# Mutating a minibinder against a thiamine-binding domain protein

The starting design is a 94-residue minibinder that lays its second helix across the target, Thiamine-binding protein domain-containing protein. Every structure and every effect on binding described here is computed, and none is measured.

Target sequence: MPSFRATIQITGLRPGHAPEEVMDMAVAAVGASHVVEANQLDIVAGIPRITVRFMVVASEYDAENQFARNAAVSMAHGVNMVATTGALRTFRRSAGKWLTV

Starting design: DPATEVVVVVDREVGLRLEFVVDREDERVRIRISLGDDEPVEYYARRPSRAILDAADRELARLAREHAGSPRVRQAALAARLMLEVVFRQLHSQ

The two are predicted to dock like this:
């Protein structure tokens, strides 16, 4: 099963929502359709960024990438229910590297 | 004294720092929040708990409100609030 990661910047927390909801929503949104392998938070140039690593069921190469992009969009929609967000990126694990897809 | 300490320098320019100290020999947990040259705020408990985390989270939210005219302080405080949750979960998932 090919491996992907989705990253999203967090720019604010909506009123009435707690910080723990942000990662929970991200993981749940991807996990609804795919196996989640890992999650992390880092701070890049002062901006908090959430990463969810996940697997897509093997099929045709372009179809796999589209499933991953759709999963990243689902993550963004879920996270945006509780937070405001910035850049959304999707990467495929290929030959020891992470390639933008 | 031997202790587990996690120090997060959230933003060097505004000087926001978040410090955790878990001292298992003294059975104490300390969270310290500082912004620039301001007097640090410290919280203590015997164990990591939701209560000490919530107190630290409220302080970070207060800093963001008091510095509403600084996007950098607001962003640093947000990053610290998210990191607080990550560290708390790491302490409970051992």
């Amino acid at each position: 099963m090919p491996s992907f990661r989705a990253t999203i910047q967090i720019t604010g927390l909506r009123p009435g929502h707690a910080p723990e909801e942000v990662m929970d929503m991200a993981v749940a949104a991807v996990g609804a359709s795919h196996v989640v392998e890992a999650n992390q938070l880092d701070i890049v140039a002062g901006i908090p960024r959430i990463t969810v690593r996940f697997m897509v069921v093997a099929s045709e190469y372009d179809a796999e990438n589209q499933f991953a992009r759709n999963a990243a969009v689902s993550m963004a929609h879920g996270v945006n229910m509780v937070a405001t967000t910035g850049a959304l990126r999707t990467f495929r694990r290929s030959a020891g590297k992470w390639l933008t897809v | 004294d031997p202790a587990t300490e996690v120090v997060v320098v959230v933003d060097r320019e505004v000087g926001l720092r978040l410090e955790f100290v878990v001292d298992r020999e003294d059975e104490r947990v300390r969270i310290r929040i500082s912004l620039g040259d301001d007097e640090p705020v410290e919280y203590y408990a015997r164990r990591p708990s939701r209560a000490i985390l919530d107190a630290a989270d409220r302080e970070l939210a207060r800093l963001a409100r008091e510095h509403a005219g600084s996007p950098r302080v607001r962003q640093a405080a947000l990053a610290a609030r998210l990191m607080l949750e990550v560290v708390f979960r790491q302490l409970h998932s051992q």

Along that helix, binder L78, A79, L82, M83 and V86 cover a largely nonpolar patch that includes target I10, P19, V22, L41, I43 and P48. At one end, binder Q75 hydrogen-bonds to the backbone of target G46. Toward the other, binder R81, E85 and R89 meet target P19, E20 and D24, respectively. Binder V10 reaches target I43 from the first strand.

Each mutant is built on the best design so far and compared with it. Mutated positions always belong to the binder.

## Q90R

Q90, on the second helix, has no steady contact with the target. What happens when it becomes arginine?

Prediction: Q90R is expected to hurt binding badly, and the starting design stays. The mutant cannot be placed on the target with confidence, a result the contacts do not explain.

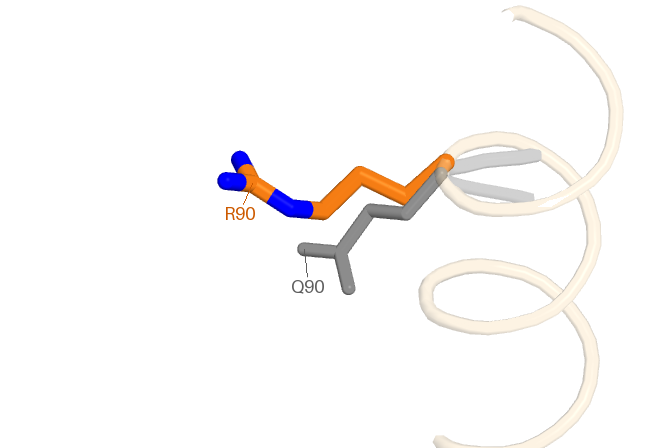
Q90R overlaid on the earlier pose, with the old side chain gray and the new one orange; target residues, blue in these close-ups, are too distant to appear. In every panel, a dashed line is a polar contact in that particular model; the text follows the consensus of the predictions, so the two can differ.

## L82H

L82 sits mid-interface against target I10, P19, V22, L41 and P48. How does histidine fare there?

Prediction: The mutation is predicted to impair binding severely and is dropped. No reliable pose emerges, probably because a flat, polar ring matches this nonpolar pocket poorly.

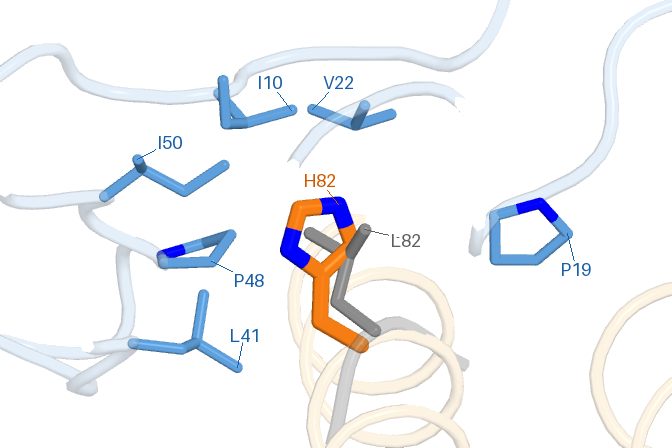
L82H overlaid on the earlier pose, with target I10, P19, V22, L41, P48 and I50.

## L78H

A helical turn away, L78 rests on target I10, T11, G12 and P48. What does histidine do here?

Prediction: L78H is predicted to diminish binding sharply, so leucine stays. The mutant's placement is uncertain. Leucine likely lies snugly against the target strand, where histidine would bury polar atoms without good partners.

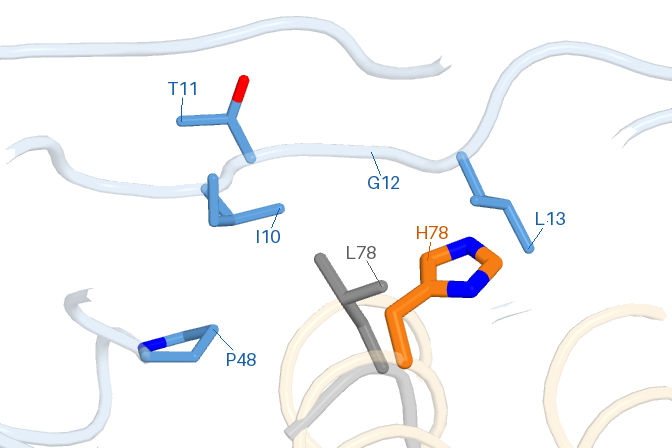
L78H overlaid on the earlier pose, with target I10, T11, G12, L13 and P48.

## E85A

E85, on the second helix, touches target E20, bringing like charges close together. What follows from trimming it to alanine?

Prediction: E85A is predicted to improve binding greatly, and this mutant becomes the best design so far. A85 packs against target P19 and E20. The likely gain is relief from charge repulsion, with a small, helix-friendly side chain letting the surfaces meet.

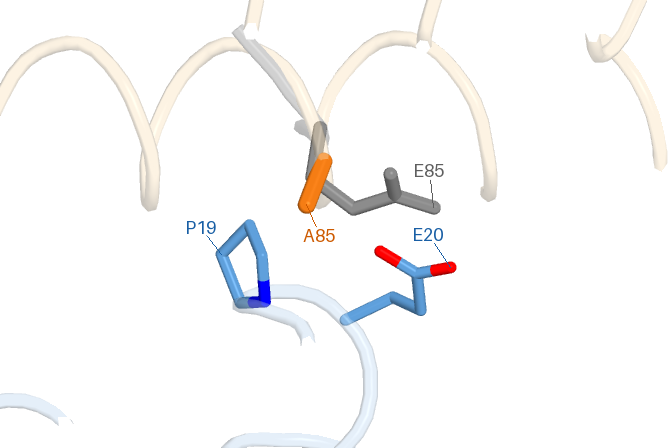
E85A beside target P19 and E20.

## R81N

R81, also on the second helix, leans on target P19. What is the effect of the shorter, neutral asparagine?

Prediction: The change is expected to hurt binding and is not kept. N81 still touches P19, and binder R89 picks up target M23, so the contacts offer no clear cause. Asparagine's weaker preference for helices, or the loss of positive charge near an acidic patch, may contribute.

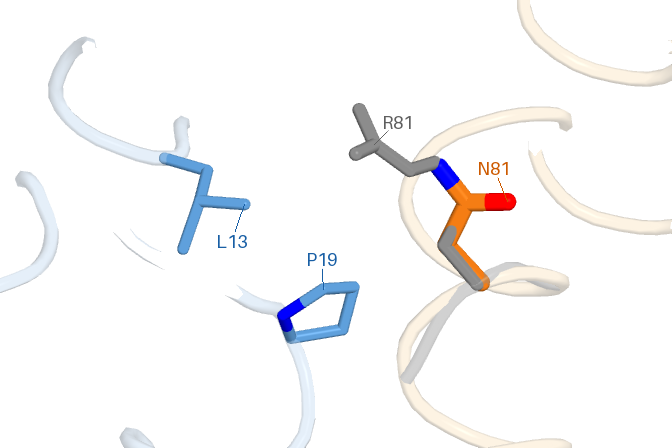
R81N with target L13 and P19.

## L82K

L82 fills the pocket lined by target I10, P19, V22, L41 and P48. How does lysine compare?

Prediction: Lysine is predicted to diminish binding drastically, and L82 remains. The model finds no convincing arrangement of the complex. Burying a charge among nonpolar side chains is probably too costly.

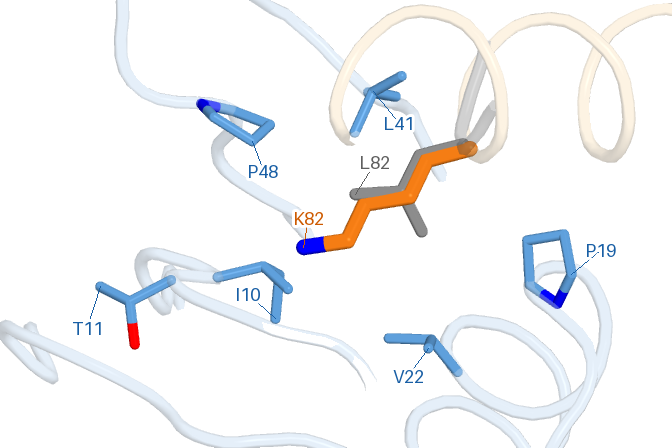
L82K overlaid on the earlier pose, with target I10, T11, P19, V22, L41 and P48.

## G69D

G69 lies in a binder loop and makes no lasting target contact. What does aspartate change?

Prediction: Binding is predicted to stay about the same, and G69D is not carried forward. D69 also stays clear of the target, which presumably explains the indifference.

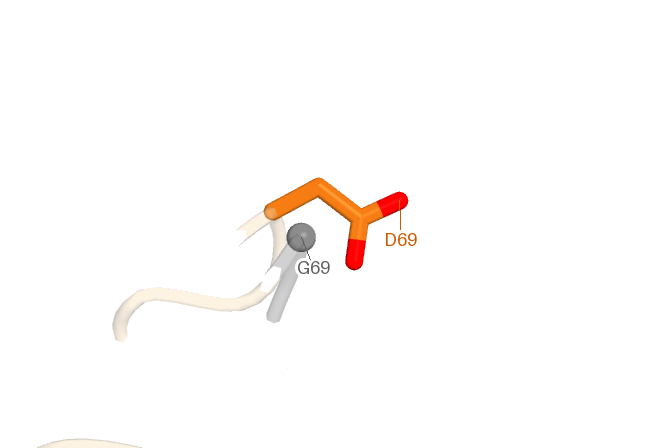
G69D, with no target residue near enough to draw.

## R89E

R89, late in the second helix, forms a salt bridge with target D24. What comes of reversing its charge?

Prediction: R89E is predicted to impair binding heavily and is set aside. It yields no dependable pose. Glutamate cannot pair with D24 and would likely repel it.

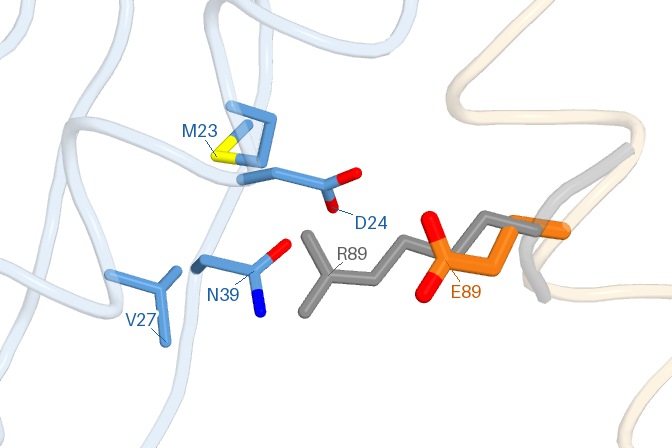
R89E overlaid on the earlier pose, with target M23, D24, V27 and N39.

## M83A

In the best design so far, M83 on the second helix packs against target L41. What if it shrinks to alanine?

Prediction: M83A is expected neither to help nor to hurt much, so methionine stays. A83 only grazes L41, while binder R89 gains contact with target M23. The packing at position 83 seems to contribute little.

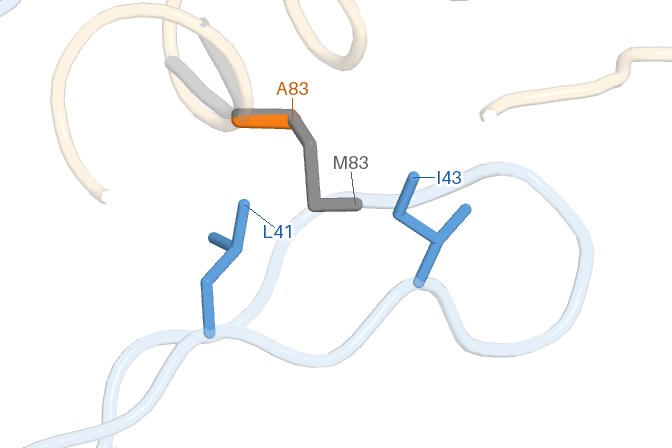
M83A with target L41 and I43.

## M83L

How does leucine serve in place of M83, against the same target L41?

Prediction: Predicted binding is again essentially unchanged, and the mutation is not adopted. L83 preserves the contact with L41. Together with the alanine mutant, this suggests a position tolerant of different nonpolar sizes.

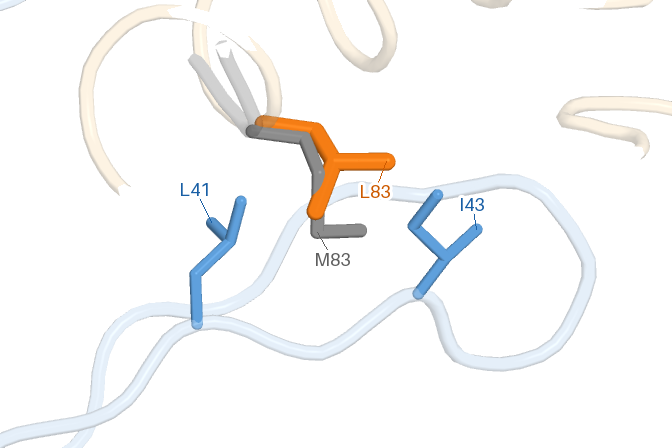
M83L with target L41 and I43.

## L82I

L82 contacts target I10, P19, V22, L41 and P48. What happens with its isomer, isoleucine?

Prediction: A large loss is expected: L82I is predicted to impair binding and is discarded. I82 keeps I10, L41 and P48 but loses P19 and V22, and binder Q75 lets go of target G46 and I47. Isoleucine branches closer to the backbone, so the pocket apparently selects for shape as well as nonpolar character.

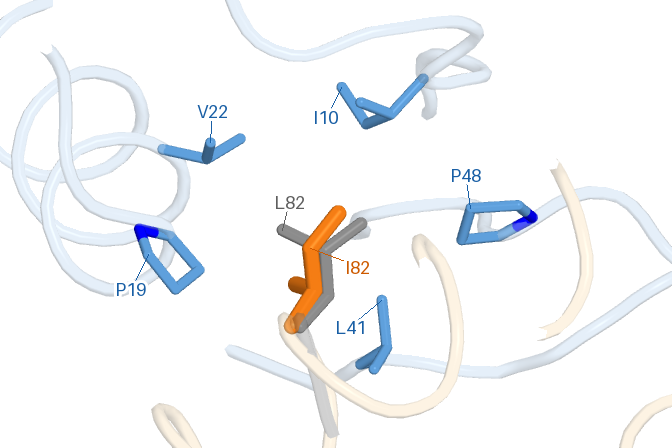
L82I among target I10, P19, V22, L41 and P48.

## R89N

R89 pairs with target D24. How does a neutral, polar asparagine do in that role?

Prediction: R89N is expected to hurt binding greatly, and arginine is retained. No trustworthy pose is found. Since a neutral residue fares badly as well as an acidic one, the salt bridge itself probably matters.

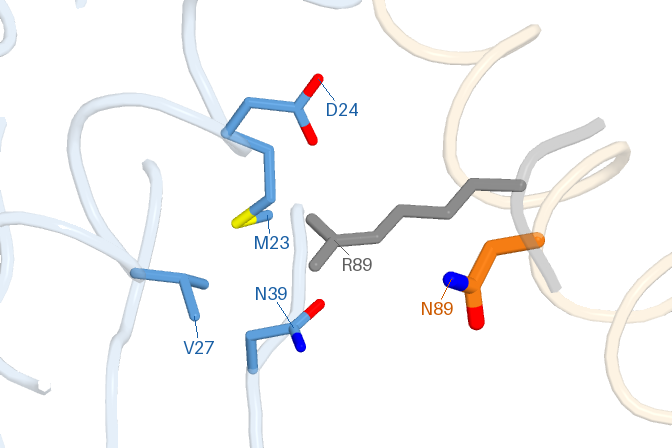
R89N overlaid on the earlier pose, with target M23, D24, V27 and N39.

## Q75S

Early in the second helix, Q75 hydrogen-bonds to the backbone of target G46 and packs against G46 and I47. What does serine do?

Prediction: Q75S is predicted to leave binding much as it is, so glutamine stays. S75 keeps the hydrogen bond but gives up the packing, which appears dispensable.

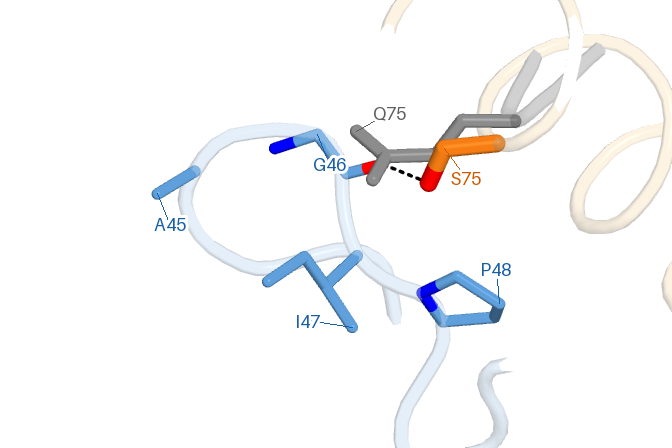
Q75S with target A45, G46, I47 and P48.

## Q75L

What if Q75, with its hydrogen bond to target G46 and its packing on G46 and I47, becomes nonpolar leucine?

Prediction: Little change in binding is expected, and Q75L is not kept. L75 loses those interactions and touches target T11 instead. Either the hydrogen bond is worth little or the new contact offsets its loss.

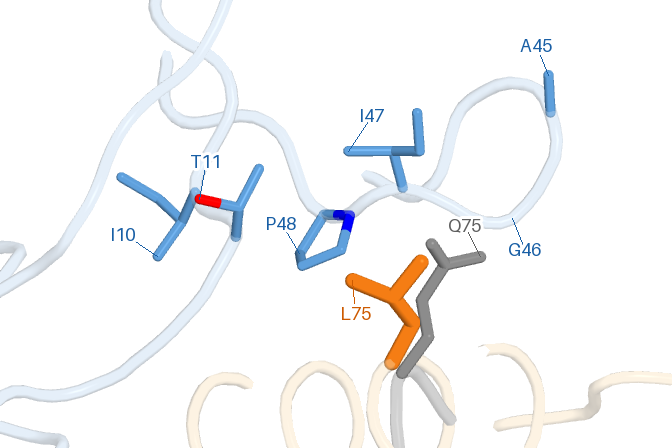
Q75L with target I10, T11, A45, G46, I47 and P48.

## A79L

A79, on the second helix, sits against target I43 and P48. What is the effect of the larger leucine?

Prediction: A79L is predicted to diminish binding substantially, so alanine remains. L79 still touches I43 and P48, but binder Q75 loses its hold on target G46 and I47. Given how tolerant position 75 is, that loss is probably a symptom of extra bulk wedging the helix away.

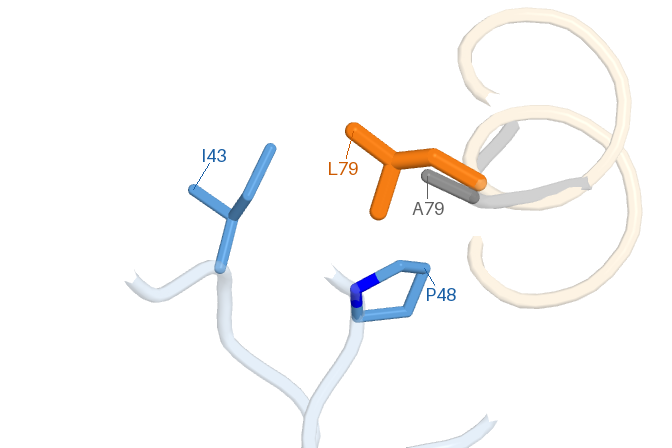
A79L against target I43 and P48.

## L53R

L53, on the first helix, only brushes target E20. What does arginine bring?

Prediction: Binding is expected to hold roughly level, and L53R is not adopted. R53 forms a salt bridge with E20, but binder R50 loses its own bridge to that residue; binder R89 also gains target M23. One ion pair seems simply to replace another.

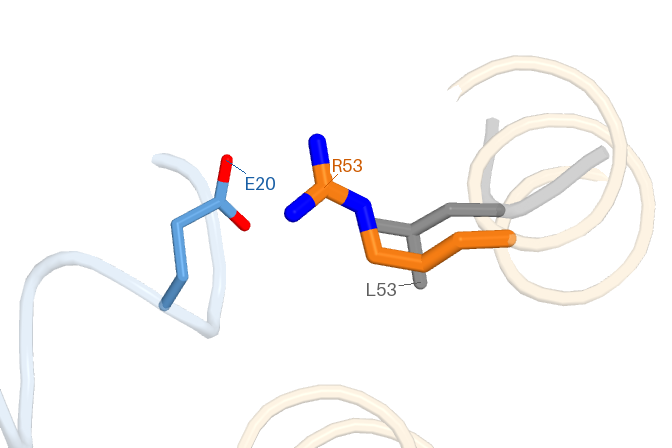
L53R beside target E20.

## L82W

L82 nestles among target I10, P19, V22, L41 and P48. How does tryptophan fare in that space?

Prediction: Tryptophan is predicted to impair binding severely and is rejected. The complex has no well-defined pose. The double ring is probably too large, consistent with a pocket closely matched to leucine.

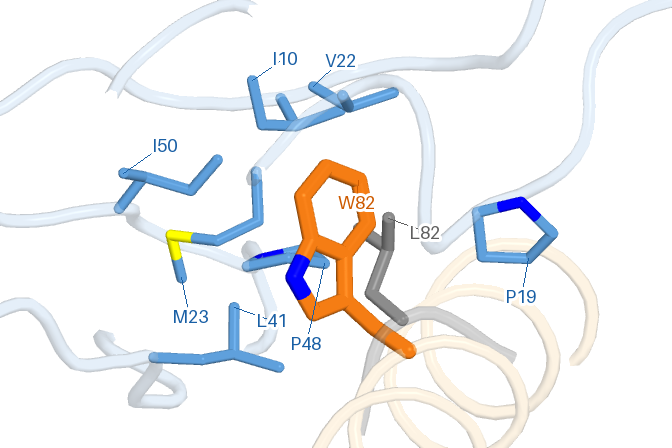
L82W overlaid on the earlier pose, with target I10, P19, V22, M23, L41, P48 and I50.

## L16M

L16, on the second strand, has no steady target contact. What results from swapping it for methionine?

Prediction: L16M is predicted to boost binding, and the mutant, which also carries E85A, becomes the best design so far. M16 makes no steady target contact either, but binder V10 regains the contact with target I43 seen in the starting design. The effect may be indirect, through a small adjustment of the binder's own packing.

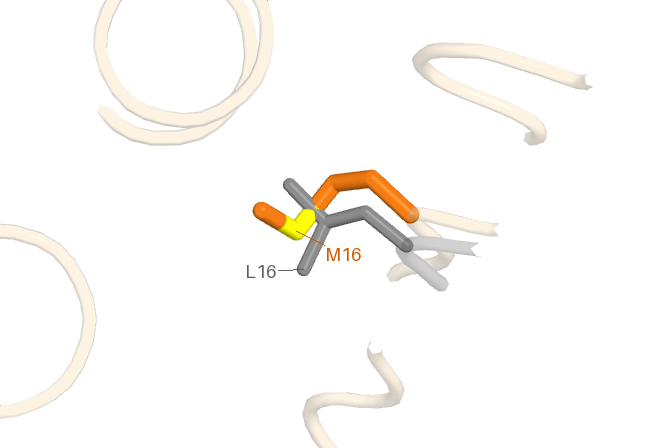
L16M, with no target residue near enough to draw.

## R89N alongside L16M

With M16 in place, R89 still forms its salt bridge to target D24. What does asparagine do in this setting?

Prediction: As before, R89N is expected to hurt binding badly, and R89 stays. The pose is again uncertain, reinforcing the inference that D24 needs a positively charged partner.

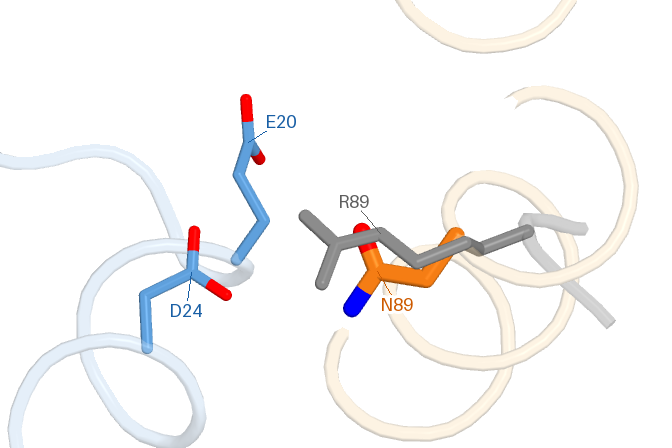
R89N overlaid on the earlier pose, with target E20 and D24.

## The resulting design

The best design overall carries E85A and L16M. It is predicted to bind far better than the starting design, with a confidently modelled interface. The second helix still supplies most contacts, while on the first helix R50 pairs with target E20 and D57 touches target P19.

Final sequence: DPATEVVVVVDREVGMRLEFVVDREDERVRIRISLGDDEPVEYYARRPSRAILDAADRELARLAREHAGSPRVRQAALAARLMLAVVFRQLHSQ

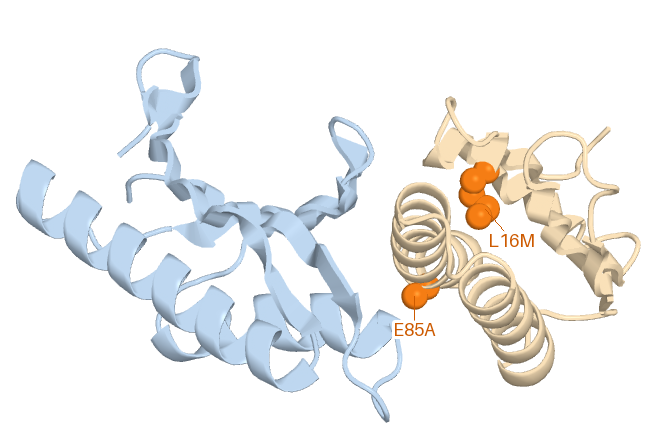
The final complex, with the target pale blue, the binder pale orange and the side chains that differ from the start as orange spheres.

## What this target wants from a binder

The predictions favor a helix with closely fitted nonpolar side chains at its center. Binder position 82 prefers leucine in the pocket around target I10, P19, V22, L41 and P48; histidine, lysine, isoleucine and tryptophan all fare far worse. Position 78 prefers leucine to histidine, and position 79 favors a small residue against target I43 and P48.

Near the target's acidic residues, the predictions favor arginine at binder 89 opposite D24 and alanine at 85 opposite E20. Acidic side chains are best avoided at both. Arginine is also preferred to asparagine at 81.

Binder positions 53, 69, 75 and 83 tolerate the mutations tried, without predicted gain. Positions with no steady target contact can still matter: the predictions favor methionine over leucine at 16 and strongly favor glutamine over arginine at 90.